A single histidine, set on a helix, was the only aromatic residue in the part of the target examined here. The target was an N-acetyltransferase from Uruburuella, possibly one domain of a longer protein; enzymes of this class move an acetyl group from acetyl-CoA to an amine. Its sequence was: MRNIQHQPEQHRFALMKDDEEIGYIEYRQNNGGWEITETRIMPDFRGQSLARLLVDHVISEADRQGLAISASCDYAEEVLARSGRG

That histidine, H57, shared its helical surface with L50, L53, D56, S60 and D63. Beside it ran strand residues R2, N3, I4, L15 and K17, so the site mixed greasy patches with both acids and bases. The binder was a nanobody, numbered sequentially along the chain shown rather than by an antibody scheme. The starting sequence, the first current lead, was: QVQLQESGGGLVQPGGSLRLSCAASGLTSSNSIMGWFRQAPGKEREFVAMIVWFSGGTDYADSVKGRFTISRDNGKNTVYLQMDSLKPEDTAVYYCAASDNFRFYYEEAESYDSWGQGTQVTVSS

In silico complex, binder last:
Amino acid sequence: MRNIQHQPEQHRFALMKDDEEIGYIEYRQNNGGWEITETRIMPDFRGQSLARLLVDHVISEADRQGLAISASCDYAEEVLARSGRG
Amino acid sequence: QVQLQESGGGLVQPGGSLRLSCAASGLTSSNSIMGWFRQAPGKEREFVAMIVWFSGGTDYADSVKGRFTISRDNGKNTVYLQMDSLKPEDTAVYYCAASDNFRFYYEEAESYDSWGQGTQVTVSS
């Protein structure tokens, strides 16, 4: 079963499959929001659109908290641009 | 208040196809997610598929991946479940579900705030 864990003291979201971490986002807190700095899916789980789902979740959580969101990693920049949030 | 109405259920032979629709009204958040769950007699409601409204991102239960496709029509506030290569074990009442935000445990029914009434899908020779 997949779920996403926010680890706020580590500035990180972990994508979990059962008890195994299979991907993550790292972010930096900046003036008024979050900047996604890295998006990674473990090699065995790539090709399943999981990176997009993870970025989508982080966008949703930032919106829920009223935080601005931006990205400095290529993948997350592309997702934000397509979602009109970049 | 989100209101959901399913349609498209019915009787189909093994190997056949059906397309379920879920019309939504009252969606107020661009962060909404919608999903499909199913419940066979005597079993708990189980996750089938979900879609993130603003982006179109999706996930599927392993048991249906490659056979079922969730999609959306933003102009009509409607979500679809295309079900191909149907098997007798797909027989269940299918429920449309929605949440106003993308929850951590999106495969759990408890993460969804609104539900439709269900539509019966029967796969039988």

Every structure was a computer prediction, and each effect was judged from the modelled interface, not from an experiment. Swaps were tried one at a time on the current lead.

The first variant carried S30->D, in CDR1. The starting design had no reliably modelled pose, so no contact could be assigned to S30. As long as S30->D was included, the binder was predicted to underperform the current lead, and S30 was retained. D30 gave no dependable pose either, so the contacts could not explain the result.

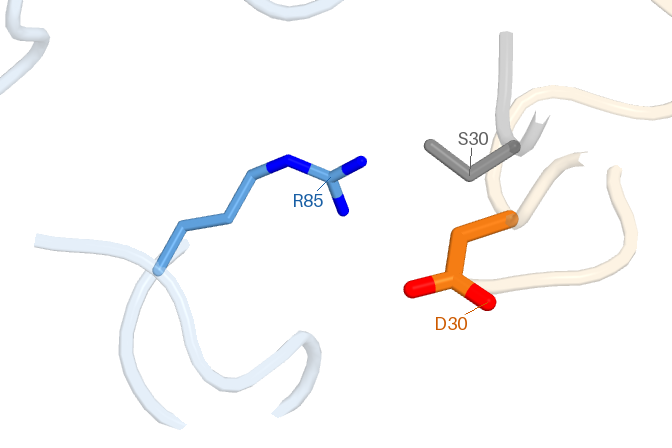
S30->D near target residue R85, with the old side chain in gray, the new one in orange and the target in blue. These views use one predicted model apiece and draw its polar contacts as dashes; some don't hold up in repeat predictions, and the text doesn't count them.

The next variant carried F104->S, in CDR3. F104 likewise had no contacts that could be trusted. Relative to the current lead, F104->S was predicted to make the nanobody a far better binder of the target, and it became the new lead. The backbone of S104 now hydrogen-bonded with the backbone of target I4, and its side chain also bonded to that backbone. A small polar side chain can make such a bond and phenylalanine cannot, which probably helped.

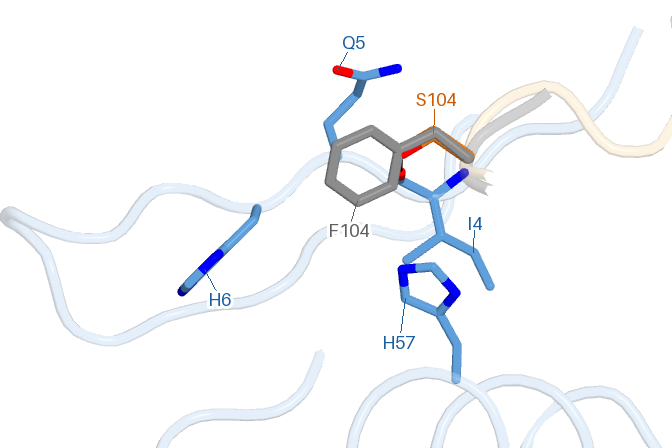
F104->S beside target residues I4, Q5, H6 and H57.

Y105->D followed, also in CDR3. Y105 lay against target N3 and hydrogen-bonded to Q5. The swap was predicted to leave the binder's hold on the target much looser than the current lead's, and Y105 stayed. The variant had no reliable pose. Aspartate offers no aromatic surface for packing, a likely part of the loss.

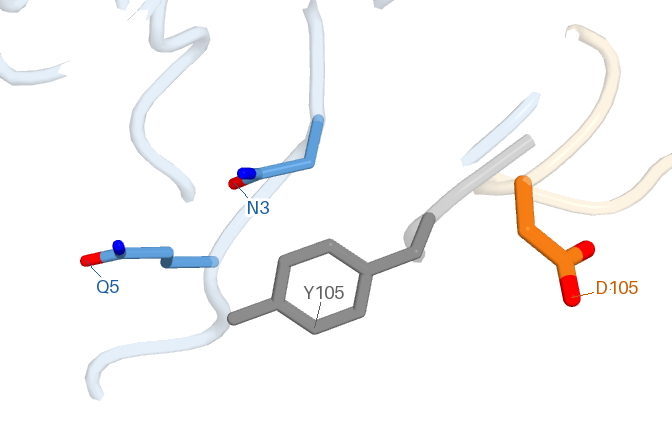
Y105->D beside target residues N3 and Q5.

In CDR2, G57->K was tested next. The backbone of G57 hydrogen-bonded to target D56. As long as G57->K was included, the binder was predicted to fall far behind the current lead, so the glycine was kept. The interface was no longer modelled with confidence. Lysine's charge should have suited an acidic neighbor, so its bulk was the likelier problem.

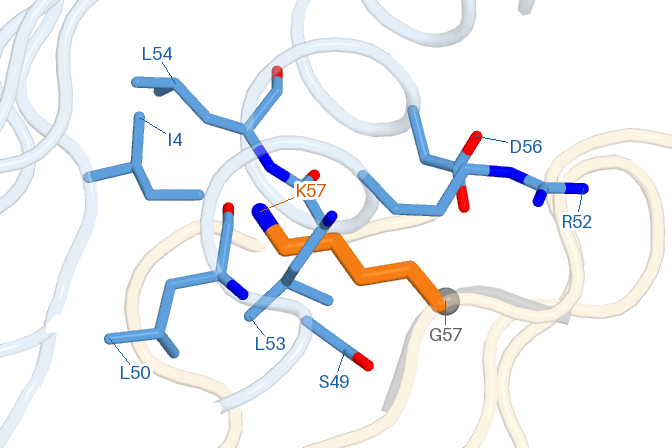
G57->K laid onto the earlier design's pose, near target residues S49, L50, R52, L53 and D56.

V52->K changed another CDR2 position, where the valine packed against target D56. Relative to the current lead, V52->K was predicted to make the nanobody a far poorer binder of the target, and V52 was restored. No dependable pose remained for K52. The long, charged chain may have fitted poorly where a compact greasy one had sat, despite the acid nearby.

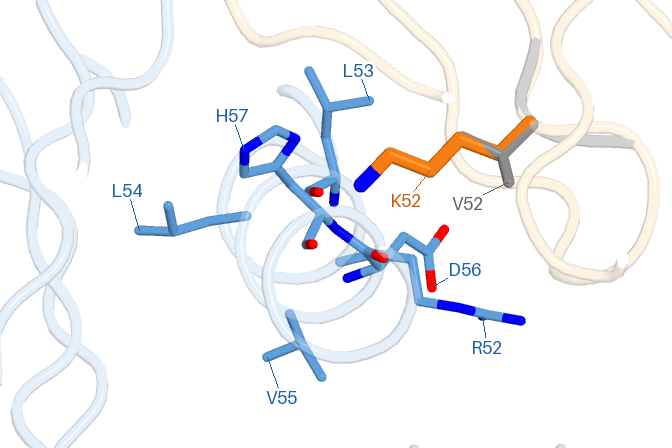
V52->K laid onto the earlier design's pose, near target residues R52, L53, D56 and H57.

E107->D shortened an acid in CDR3. E107 packed on target M1 and R2, and its side chain hydrogen-bonded to the backbone of R2. The swap was predicted to leave the hold on the target looser than the current lead's, and it was dropped. D107 kept all of those contacts. Elsewhere, D59 gained packing on R2 and Y105 on M1, while K65 lost a hydrogen bond to Q48, Y105 lost one to Q5, and F102 lost its packing on I4. Those losses may have contributed, but position 107 itself did not explain the result.

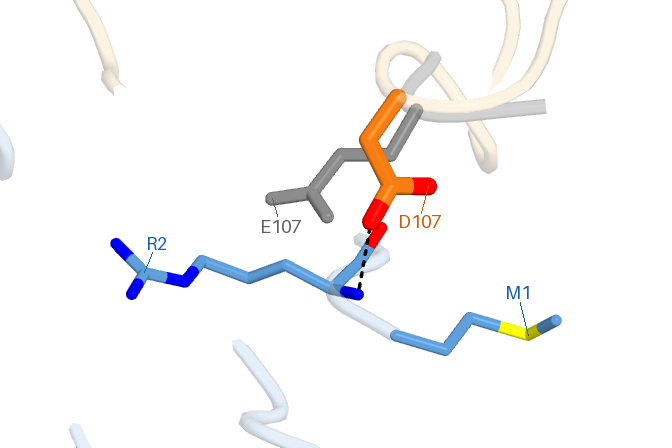
E107->D beside target residues M1 and R2.

E107->I replaced the same glutamate, with the same contacts to M1 and R2, by a greasy residue. As long as E107->I was included, the binder was predicted to do worse than the current lead, and E107 was kept. I107 still packed on M1 and R2 but lost the hydrogen bond to the R2 backbone, which its side chain cannot make; that is a plausible cause. D59 gained packing on R2, while Y105 lost its bond to Q5.

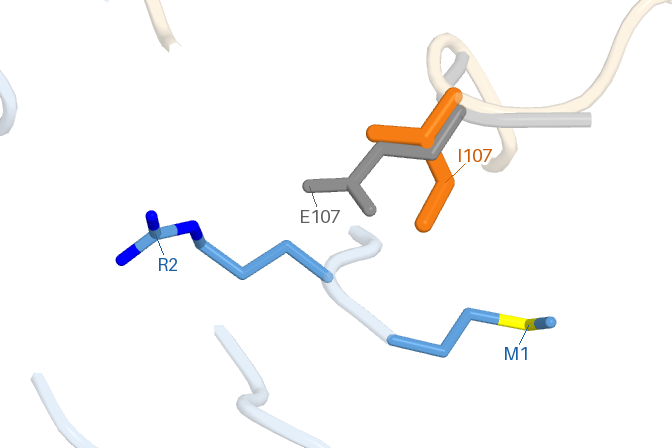
E107->I beside target residues M1 and R2.

F102->L came next, in CDR3. F102 packed on target I4, L53, D56, H57 and S60, and its backbone hydrogen-bonded to H57. Relative to the current lead, F102->L was predicted to make the nanobody a much poorer binder of the target, so F102 remained. The pose was no longer reliable. Leucine is greasy but lacks the flat ring, whose contact area probably mattered.

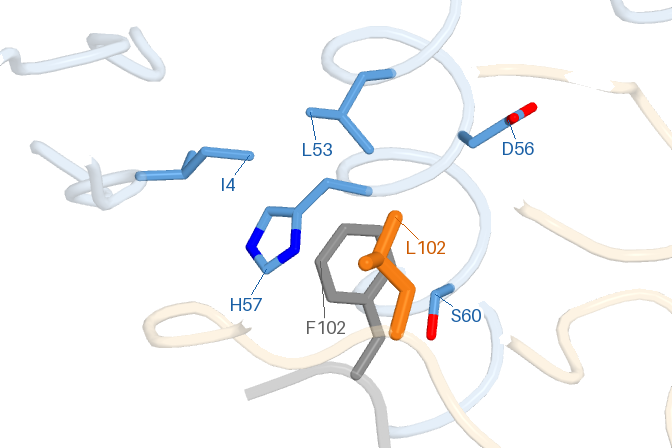
F102->L among target residues I4, L53, D56, H57 and S60.

S55->G removed a small side chain from CDR2. The backbone of S55 hydrogen-bonded to target R52, and its side chain to D56. The swap was predicted to leave the hold on the target tighter than the current lead's, and it was carried forward. G55 kept the backbone bond to R52 but necessarily lost the side-chain bond to D56. The contacts therefore did not explain the gain.

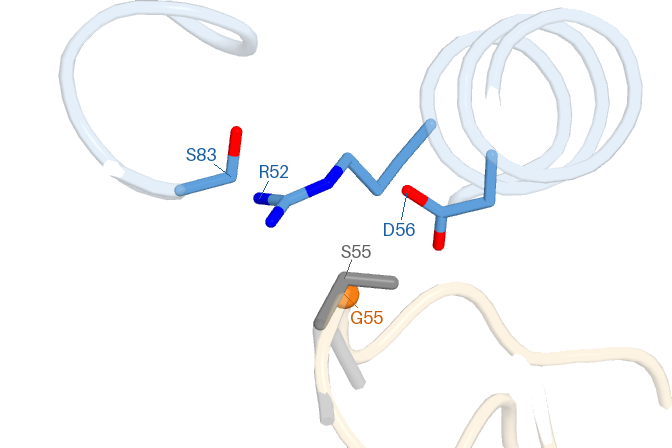
S55->G beside target residues R52, D56 and S83.

E107->S was then made on this new lead. E107 packed on target M1 and R2, formed a salt bridge with R2 and hydrogen-bonded through its side chain to the R2 backbone. As long as E107->S was included, the binder was predicted to outbind the current lead, and the serine was kept. S107 still bonded to the R2 backbone and packed on R2. Y105 gained packing on M1 and Y106 on L15, while Y105 lost its bond to Q5. The added tyrosine packing may have outweighed the lost salt bridge.

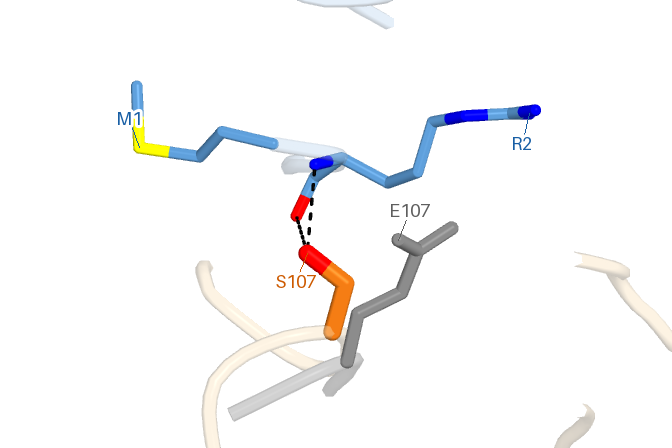
E107->S beside target residues M1 and R2.

V52->G returned to the CDR2 valine that packed on target D56. Relative to the current lead, V52->G was predicted to make the nanobody a poorer binder of the target, and V52 stayed. G52 made only slight contact with D56, as expected without a side chain to pack. F102 lost contact with S60 but gained I4, S30 gained a hydrogen bond to R85, and D59 packed on R2; these evidently did not compensate.

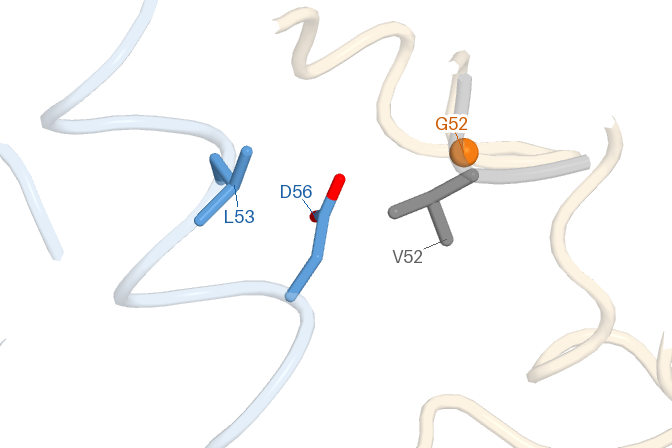
V52->G beside target residues L53 and D56.

F102->N tested a polar residue where the phenylalanine packed on target L53, D56, H57 and S60. The swap was predicted to leave the hold on the target far looser than the current lead's, and it was not adopted. N102 hydrogen-bonded to H57 through both backbone and side chain and packed on H57 and S60, but contact with L53 and D56 was gone. New polar bonds apparently could not replace the ring's broad packing.

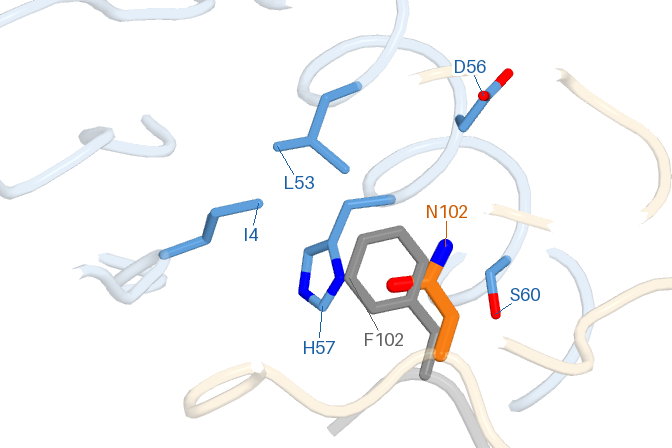
F102->N among target residues I4, L53, D56, H57 and S60.

F102->Y kept an aromatic ring at that position, over the same four target residues. As long as F102->Y was included, the binder was predicted to trail the current lead by a wide margin, and F102 was retained. Y102 packed only on H57. N31 lost its hydrogen bond to D63, and K65 came near R2, which has the same charge. The added hydroxyl may have been poorly accommodated in this packed spot.

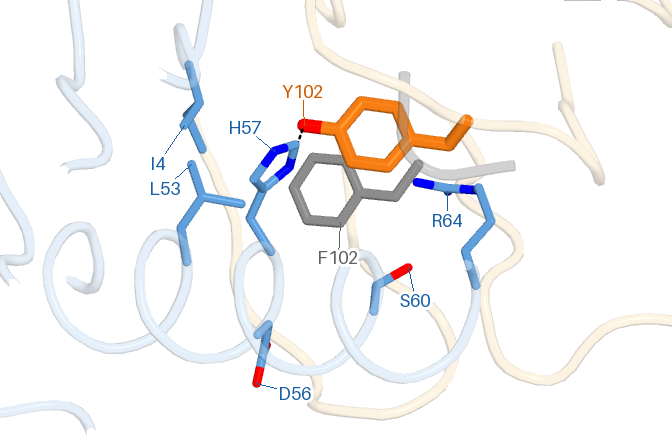
F102->Y among target residues I4, L53, D56, H57, S60 and R64.

F102->Q placed a longer amide against that same patch of L53, D56, H57 and S60. Relative to the current lead, F102->Q was predicted to make the nanobody a far poorer binder of the target, and it was set aside. Q102 packed only on H57, while N31 bonded to S60 instead of D63. Losing the aromatic surface was again a likely cause.

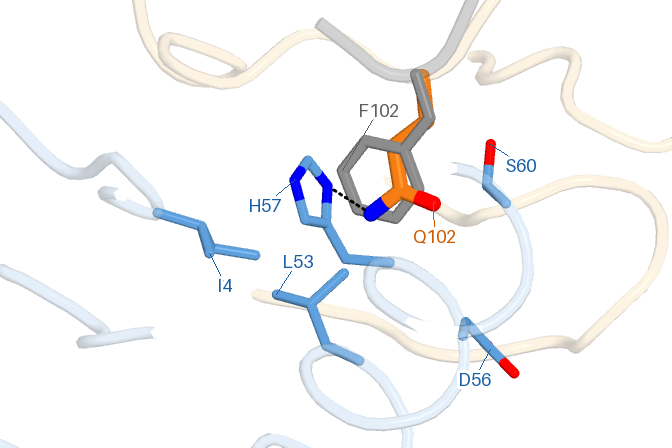
F102->Q among target residues I4, L53, D56, H57 and S60.

F54->Y altered a CDR2 residue that only grazed target R52. The swap was predicted to leave the hold on the target about as it was in the current lead, so the lead did not change. Y54 made no lasting contact with the target, consistent with a side chain that contributed little.

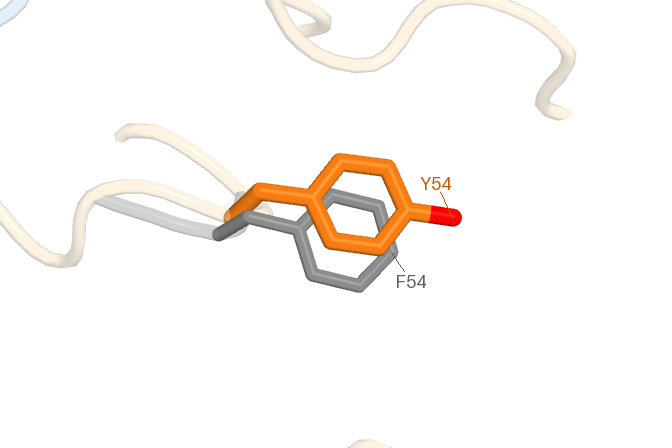
F54->Y in CDR2, with no target residue close enough to be drawn.

G57->D put an acid where the glycine's backbone hydrogen-bonded to target D56. As long as G57->D was included, the binder was predicted to underperform the current lead badly, and G57 was kept. No trustworthy pose was left. Repulsion from D56 is possible, but lysine had failed here too, so added size is the simpler shared explanation.

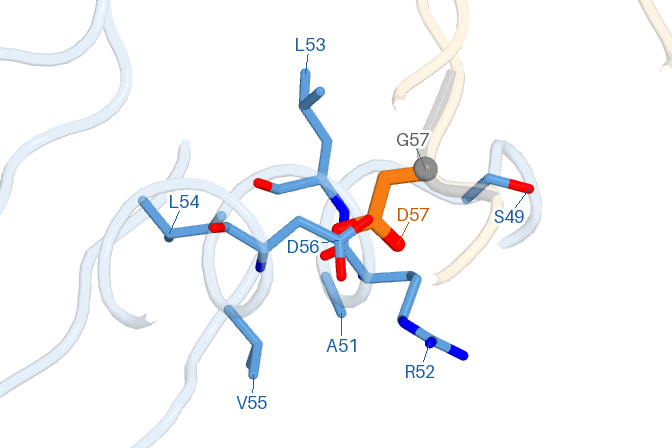
G57->D laid onto the earlier design's pose, near target residues S49, R52, L53 and D56.

S30->R revisited CDR1, where S30 now lightly touched target R85. Relative to the current lead, S30->R was predicted to make the nanobody a roughly equivalent binder of the target, and the lead stood. R30 sat near the like-charged R85, while D59 gained packing on R2 and Y105 a hydrogen bond to Q5. These gains may have offset the repulsion.

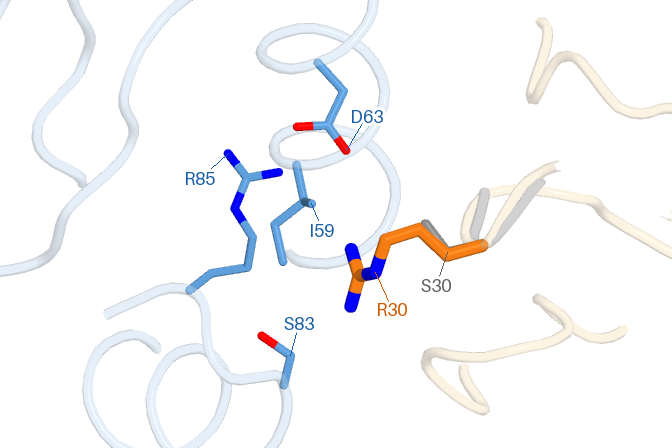
S30->R near target residues I59, D63, S83 and R85.

Y106->Q changed a CDR3 tyrosine packed on target R2, N3, I4, L15 and L53. The swap was predicted to leave the hold on the target far looser than the current lead's, and Y106 stayed. The pose became unreliable. Glutamine is polar and has no ring, so it probably could not cover that largely greasy surface.

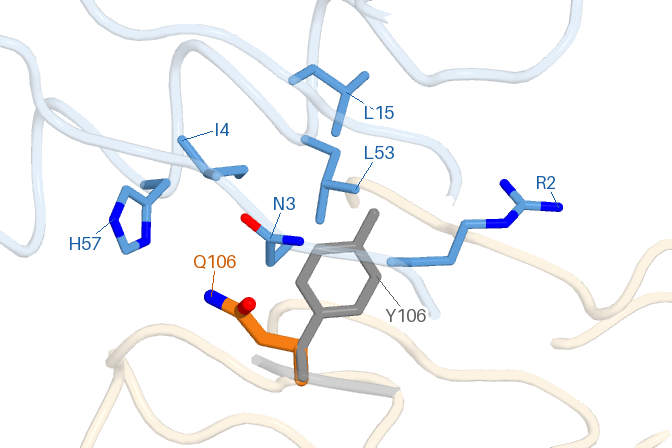
Y106->Q laid onto the earlier design's pose, among target residues R2, N3, I4, L15, L53 and H57.

T58->N altered a CDR2 threonine in slight contact with target Q48, S49, L50 and L53. As long as T58->N was included, the binder was predicted to track the current lead closely, and the swap was not carried forward. N58 gained a hydrogen bond to S49, which may simply have balanced the light contacts it replaced.

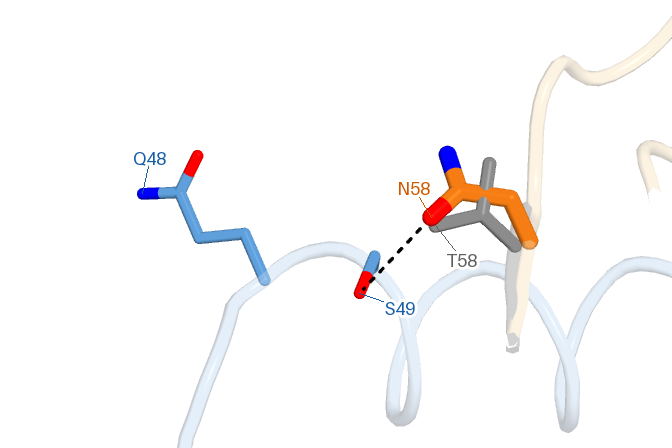
T58->N beside target residues Q48 and S49.

The best design overall therefore carried F104->S/S55->G/E107->S, and was predicted to bind far better than the start, with a moderately confident interface. Its sequence was: QVQLQESGGGLVQPGGSLRLSCAASGLTSSNSIMGWFRQAPGKEREFVAMIVWFGGGTDYADSVKGRFTISRDNGKNTVYLQMDSLKPEDTAVYYCAASDNFRSYYSEAESYDSWGQGTQVTVSS

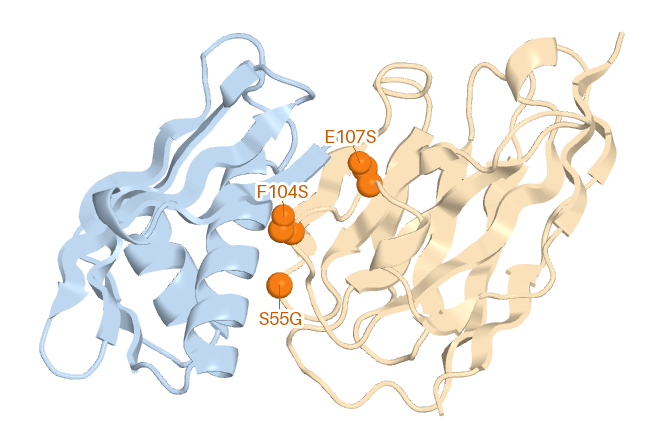
The whole final complex, with the target in pale blue, the binder in pale orange and the changed side chains as orange spheres.

For this target, the predictions favored a phenylalanine at 102, over L53, D56, H57 and S60; leucine, tyrosine, asparagine and glutamine all fared far worse. They also favored tyrosines at 105 and 106, against the M1 to I4 strand and L15, though each was tested with only one replacement. Position 104 favored a small polar residue that can bond to the I4 backbone. At 107, serine did best and kept its bond to the R2 backbone, but aspartate kept that bond too and fared worse, so the bond alone was not enough. In CDR2, G57 was best left without a side chain, and V52 favored a compact greasy one over either glycine or lysine. Glycine at 55 helped for reasons the contacts did not show. Positions 54 and 58 tolerated the swaps tried; at 30, arginine was neutral and aspartate unfavorable, the latter judged only without a reliable pose. D59 and D62, modelled in salt bridges with R2, and D62 also with K17, were never varied, so keeping acids there is a reasonable but untested choice.